# Fitting an antibody to a high-potential iron-sulfur protein

Phe72 sits in a loop of a high-potential iron-sulfur protein from Pseudomonadota, an aromatic ring next door to the positively charged Arg71. The site around it includes a loop carrying Val85 and Leu86 and a helical stretch ending at Leu43.

Target sequence: MVSRRNFVKLAAVSASVPLLGQVSLSASAAEKVPADDPAALSLKYVEVASDATRTDKGGVAGADQICGNCRFYADSDTPDWGGCVLFQNRLVAKGGWCVGWVPAT

Starting antibody Fv: VH: EVQLVQSGAEVKKPGESLKISCKASGYDLDELFLGWVRQMPGKGLEWMGIIDLGDGSARYSPSFQGQVTISADKSISTAYLQWSSLKASDTAMYYCARFDFGRVGFDYWGQGTLVTVSS VL: DIQMTQSPSSLSASVGDRVTITCQASQDIRDFLNWYQQKPGKAPKLLIYDASKLQTGVPSRFSGSGSGTDFTLTISSLQPEDIATYYCQQMYNFERWTFGQGTKVEIK

Predicted starting complex, target first:
Amino acid sequence: MVSRRNFVKLAAVSASVPLLGQVSLSASAAEKVPADDPAALSLKYVEVASDATRTDKGGVAGADQICGNCRFYADSDTPDWGGCVLFQNRLVAKGGWCVGWVPAT
Amino acid sequence: EVQLVQSGAEVKKPGESLKISCKASGYDLDELFLGWVRQMPGKGLEWMGIIDLGDGSARYSPSFQGQVTISADKSISTAYLQWSSLKASDTAMYYCARFDFGRVGFDYWGQGTLVTVSS
Amino acid sequence: DIQMTQSPSSLSASVGDRVTITCQASQDIRDFLNWYQQKPGKAPKLLIYDASKLQTGVPSRFSGSGSGTDFTLTISSLQPEDIATYYCQQMYNFERWTFGQGTKVEIK
């Protein structure tokens, strides 16, 4: 049997986050990662992979590494742009790259 | 093979500064990302922030932005977690851990540094 | 933020028992879910990554399954050295990585 004492306290905290009752989620296209985004700067994201120095990784030559063949990339409805987990599923260029690149399985 | 060795336990008073360290060995640190994780007494784990040891760039959890400073000294393969003015609520165990993009996670952990802040 | 809820908060089981711990995410996190073991007085240790992949050196009695919002850690035959608190962590919301509250496992 699981104690509910601490859970009751957390439930009260949950009631102070009213996003479900106050915010209408719009069906808008995912945002492209801006060049000055702090995460993009930290991970050295470029929209054109050849603008970066890329070393061999995971059995893939640096020159072949792009967002489009990265573990974190998912195709989107926007041609040549896809969601990237490293950027909260905001859109990255399919031909781009960042230091977080690892091969898709 | 990867070892993370943290500095020793600290007993401090509120208002004092503190800098604790995490020294890495076993890999080329130009490719090393280290995270800091807090565990308050009797509580779970909280991710605080991450640093690329190669270029010293640091990123913070929103909850810890402005509360601590994460830095590195690449020449000695060491990351730091730093407070300018400690509070009693900073009493906790602090772990460093390696972030691995391939596993998408923290695969090696330091032994922890206990920080006690008492008035 | 993505909330991670573990069940149960604690359990007691006998040596040799099959132990199951669950973790539920407040939204779809695909397979970006890790499990950690923290023995008393020790640092956490990665057990499972990508929801189901065993970290190097982890005994095969540990396994993970699930995707989306519902995940399970299983210990097929509990051993005395498995006394620990187990944490899940979502890795989907990058740099906002949240842990479950933990599940303490004890021997009867």

Numbering runs sequentially along each chain. Antibody residues are labelled heavy-chain or light-chain, and unlabelled contact partners belong to the target. All structures and binding effects here were computed, not measured.

At the start, heavy-chain Phe101 and Val104 and light-chain Phe32 surrounded the target's Phe72. Heavy-chain Asp52 and Asp55 formed salt bridges with Lys44, as light-chain Asp31 and Asp50 did with Arg71. Each mutant was built from, and compared with, the best design so far: the incumbent.

## 1. Light-chain Glu95→Phe

Light-chain Glu95→Phe was favored by the calculation. The CDR-L3 glutamate had no steady contact, whereas the ring lay against the target's helical Ala39 and Leu43, plausibly a better match for those nonpolar side chains. Heavy-chain Phe33 also reached Val99, although heavy-chain Phe101 left Leu86. This mutant became the incumbent.

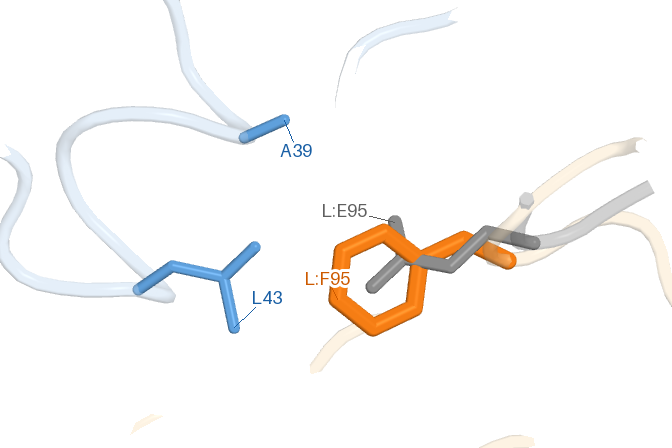
Light-chain Glu95→Phe beside Ala39 and Leu43, with the old side chain gray, the new one orange and target residues blue. Throughout, dashed lines are the polar contacts of just the one model drawn; only those that persist from model to model count as bonds in the text.

## 2. Light-chain Tyr92→Val

The modelled interaction got weaker with light-chain Tyr92→Val, also in CDR-L3. Tyrosine had hydrogen-bonded to the target's Asn89; valine, with no polar group on its side chain, rested on Val85 instead. The pose shifted and heavy-chain Asp52 lost its salt bridge to Lys44, so the cost may not have been purely local.

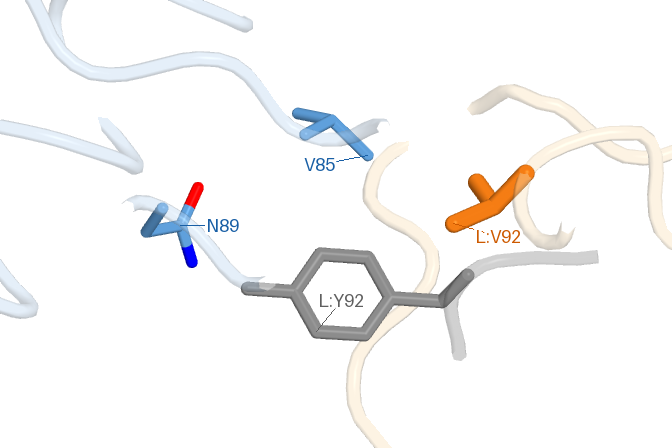
Light-chain Tyr92→Val with the target's Val85 and Asn89.

## 3. Heavy-chain Arg59→Lys

Heavy-chain Arg59→Lys was strongly disfavored by the calculation. The CDR-H2 arginine had stretched across the target's Pro38, Ala39 and Ser42. Lysine reached only Pro38, and light-chain Phe95 lost Ala39 too. Keeping the positive charge was not enough, though these losses do not fully explain so large a drop.

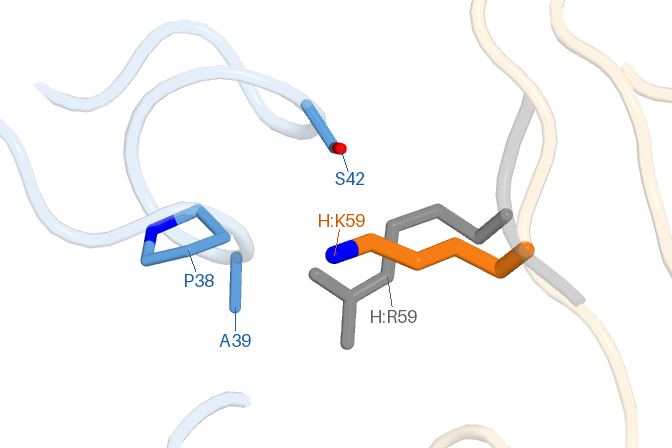
Heavy-chain Arg59→Lys with the target's Pro38, Ala39 and Ser42.

## 4. Light-chain Phe32→Trp

Light-chain Phe32→Trp was expected to hurt binding. In CDR-L1, phenylalanine had touched both Phe72 and Val85 of the target, but tryptophan kept only Val85. The larger ring system may have been unable to sit against both at once.

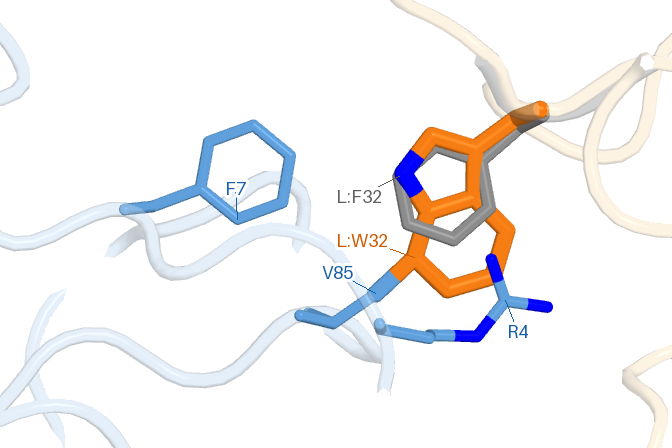
Light-chain Phe32→Trp with the target's Arg4, Phe7 and Val85, the old binder laid onto the new pose.

## 5. Heavy-chain Gly102→Gln

Heavy-chain Gly102→Gln left the modelled interaction about the same. This CDR-H3 position kept its backbone hydrogen bond to the target's Arg71, and the new side chain leaned on the target's Val102. The added contact brought no clear predicted benefit, and the glycine stayed.

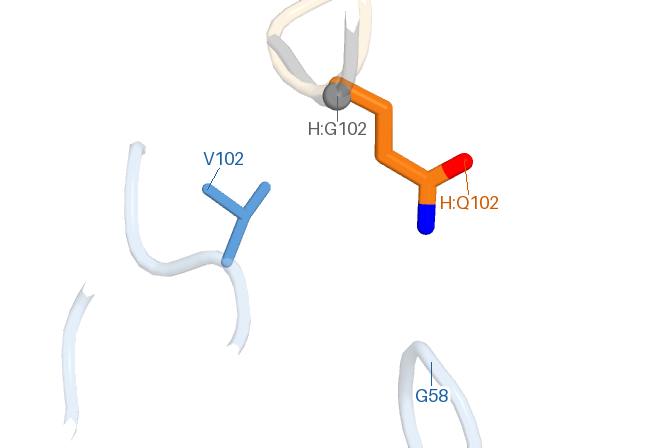
Heavy-chain Gly102→Gln with the target's Gly58 and Val102.

## 6. Light-chain Phe32→Glu

The calculation disfavored light-chain Phe32→Glu. Glutamate lost the target's Phe72 and only grazed Val85. Amid other rearrangements, light-chain Asp50 lost its salt bridge to Arg71, and light-chain Tyr92 its hydrogen bond to Asn89. Both replacements for this ring had given up Phe72, suggesting that the aromatic contact mattered.

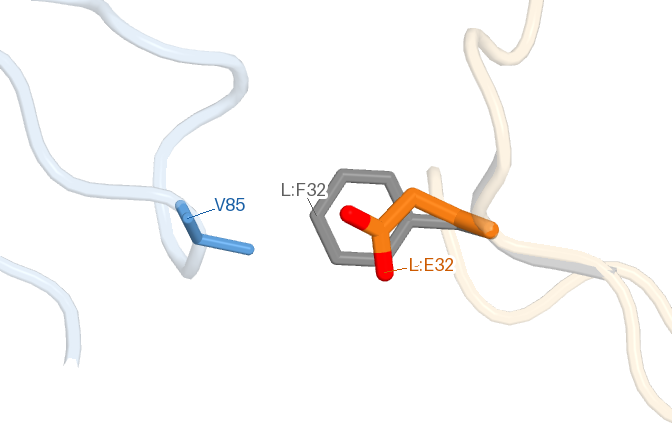
Light-chain Phe32→Glu with the target's Val85, the old binder laid onto the new pose.

## 7. Heavy-chain Glu31→Phe

With heavy-chain Glu31→Phe, the modelled interaction weakened. The CDR-H1 glutamate had merely brushed the target's Thr55, and the ring found no steady partner. Heavy-chain Phe33 also lost Val99, and heavy-chain Arg59 lost Ser42. Unlike the same swap at light-chain position 95, this one apparently added bulk without covering any nonpolar surface.

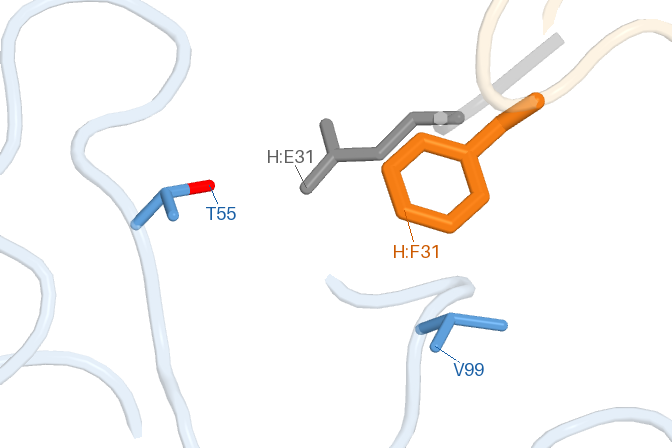
Heavy-chain Glu31→Phe with the target's Thr55 and Val99.

## 8. Heavy-chain Phe101→Ser

Heavy-chain Phe101→Ser was expected to hurt binding badly. The CDR-H3 ring had been seated against the target's Leu43 and Gly100. Without it the antibody adopted a different pose, in which serine hydrogen-bonded to Arg4 and touched Phe7. That move suggests the ring had helped anchor the antibody in place.

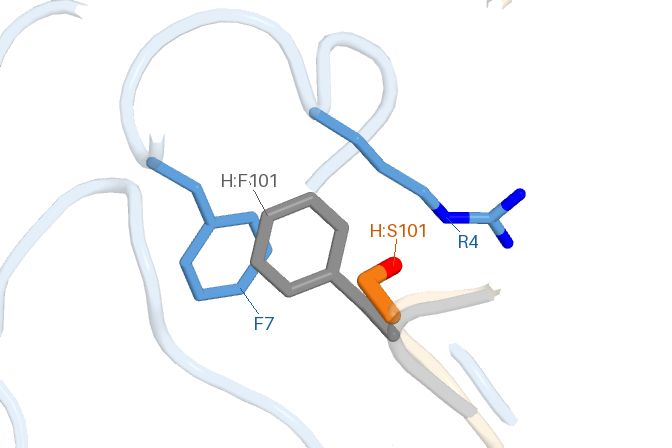
Heavy-chain Phe101→Ser with the target's Arg4 and Phe7, the old binder laid onto the new pose.

## 9. Light-chain Tyr92→Ser

Light-chain Tyr92→Ser weakened the modelled interaction. Serine offered a hydroxyl, yet made no hydrogen bond to the target's Asn89 and scarcely met Val85. As with valine, heavy-chain Phe33 also came off Val99. Both shorter side chains probably lacked tyrosine's reach.

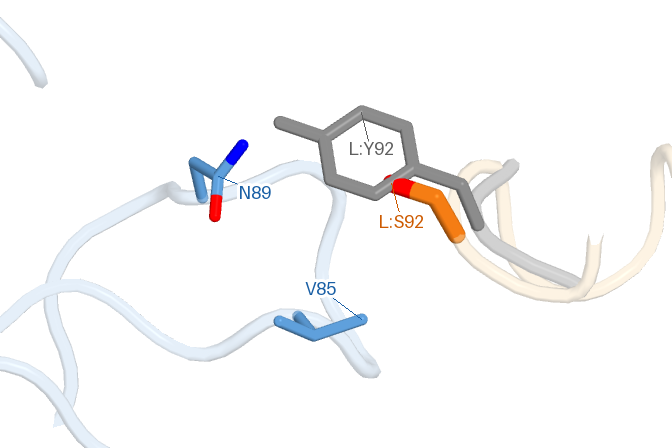
Light-chain Tyr92→Ser with the target's Val85 and Asn89.

## 10. Light-chain Phe94→Gly

Light-chain Phe94→Gly was expected to help binding. The CDR-L3 ring's contacts with the target's Leu43 and Leu86 vanished, but the backbone kept its hydrogen bond to Gln88 and added one to the backbone of Val85. Glycine's small size and flexibility may have let the loops settle closer.

Heavy-chain Phe33 traded Val99 for Leu43, heavy-chain Phe101 gained Phe72, and heavy-chain Ser57 met Ser42. The glycine joined light-chain Phe95 in the new incumbent.

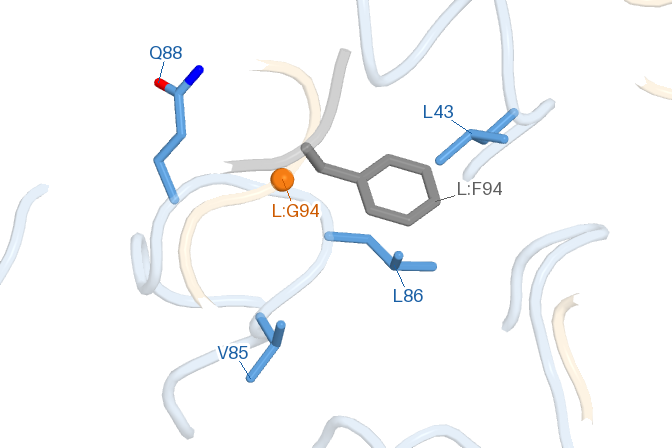
Light-chain Phe94→Gly with the target's Leu43, Val85, Leu86 and Gln88.

## 11. Heavy-chain Val104→Ala

The modelled interaction got stronger with heavy-chain Val104→Ala. Like valine, the CDR-H3 alanine rested on the target's Phe72. Light-chain Tyr92 gained a backbone hydrogen bond to Asn89, while heavy-chain Ser57 left Ser42. Perhaps the smaller side chain allowed a snugger fit, and the change was carried forward.

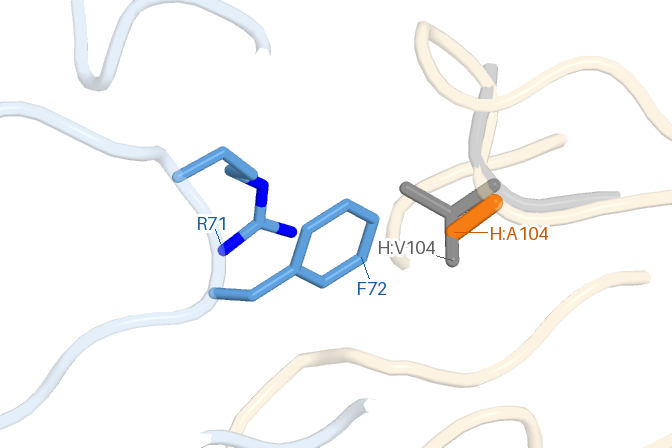
Heavy-chain Val104→Ala with the target's Arg71 and Phe72.

## 12. Heavy-chain Arg59→Thr

The calculation was essentially indifferent to heavy-chain Arg59→Thr, so arginine remained. Threonine only skimmed the target's Pro38, Ala39 and Ser42, but heavy-chain Ser57 regained Ser42 and light-chain Asn93 met Gln88, possibly compensating. Lysine had fared much worse in an earlier incumbent, a contrast that coverage of the helix alone cannot explain.

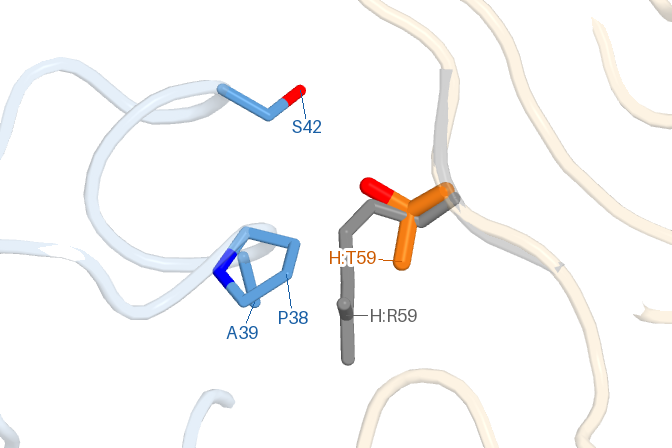
Heavy-chain Arg59→Thr with the target's Pro38, Ala39 and Ser42, the old binder laid onto the new pose.

## 13. Heavy-chain Phe101→Leu

Heavy-chain Phe101→Leu made the modelled interaction much weaker. Phenylalanine by now spanned the target's Leu43, Phe72, Leu86 and Gly100, whereas leucine held only Leu86 and Gly100. The salt bridges to Lys44 disappeared, as did the hydrogen bond from light-chain Tyr92 to Asn89. Together with the serine mutant, this suggests that the pocket needed a broad ring, and that hydrophobicity alone would not do.

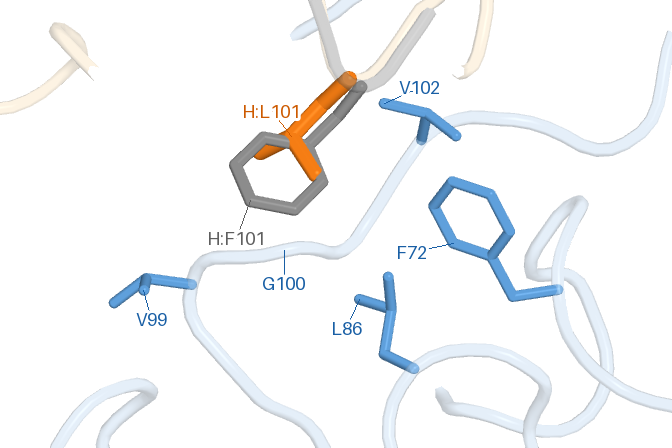
Heavy-chain Phe101→Leu with the target's Phe72, Leu86, Val99, Gly100 and Val102, the old binder laid onto the new pose.

## 14. Heavy-chain Gly102→Thr

Heavy-chain Gly102→Thr was expected to make little difference and was not kept. Glycine and threonine alike made only glancing contact with the target's Val102. As with glutamine, a side chain here seemed to have room but little to contribute.

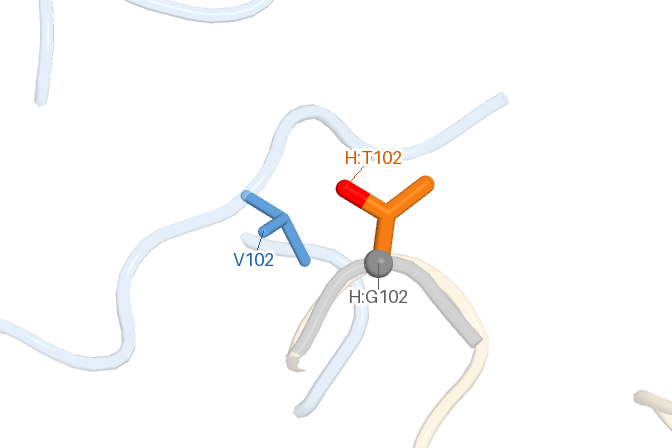
Heavy-chain Gly102→Thr with the target's Val102.

## 15. Light-chain Met91→Gly

Light-chain Met91→Gly came out roughly neutral in the calculation, and methionine was retained. Neither CDR-L3 residue did more than brush the target's Val85, so there was probably little packing to lose. Light-chain Gly94 did drop its backbone hydrogen bond to Gln88, without a clear predicted cost.

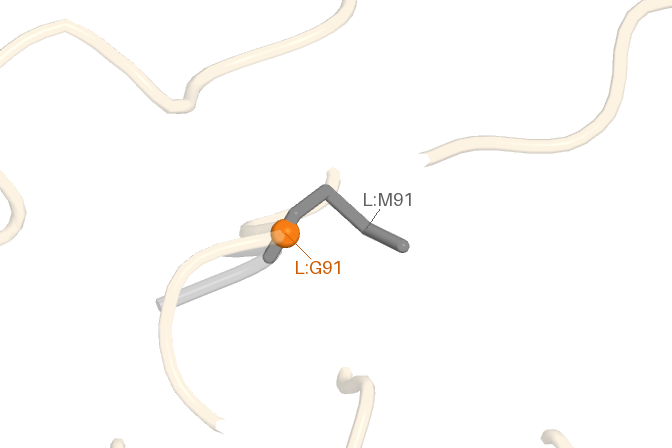
Close-up of light-chain Met91→Gly, with no target residue near enough to be drawn.

## What the target wants

The best design combined light-chain Glu95→Phe, light-chain Phe94→Gly and heavy-chain Val104→Ala. The calculation favored it strongly over the start, and its interface was predicted with confidence.

Final sequence: VH: EVQLVQSGAEVKKPGESLKISCKASGYDLDELFLGWVRQMPGKGLEWMGIIDLGDGSARYSPSFQGQVTISADKSISTAYLQWSSLKASDTAMYYCARFDFGRAGFDYWGQGTLVTVSS VL: DIQMTQSPSSLSASVGDRVTITCQASQDIRDFLNWYQQKPGKAPKLLIYDASKLQTGVPSRFSGSGSGTDFTLTISSLQPEDIATYYCQQMYNGFRWTFGQGTKVEIK

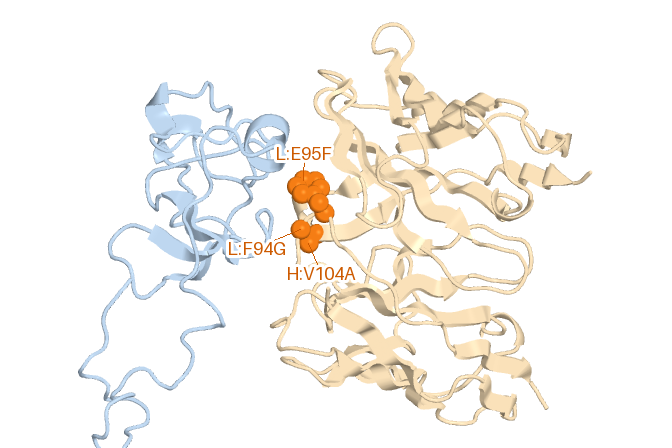
The whole final complex, with the target pale blue, the binder pale orange and side chains that differ from the start as orange spheres.

The predictions favor phenylalanines placed on the target's nonpolar surface: heavy-chain 101 among Leu43, Phe72, Leu86 and Gly100, light-chain 32 on Phe72 and Val85, and light-chain 95 on Ala39 and Leu43. They also favor tyrosine at light-chain 92, reaching Asn89. The aspartates facing Lys44 and Arg71 supplied salt bridges in the final model, though none was itself changed.

Elsewhere the predictions favor less bulk: glycine at light-chain 94, where backbone meets backbone, and alanine at heavy-chain 104, against Phe72. Heavy-chain 102 and light-chain 91 appear tolerant, and heavy-chain 59 accepts arginine or threonine. The calculation argues against lysine at that position, against a partnerless ring at heavy-chain 31, and most of all against giving up the ring at heavy-chain 101.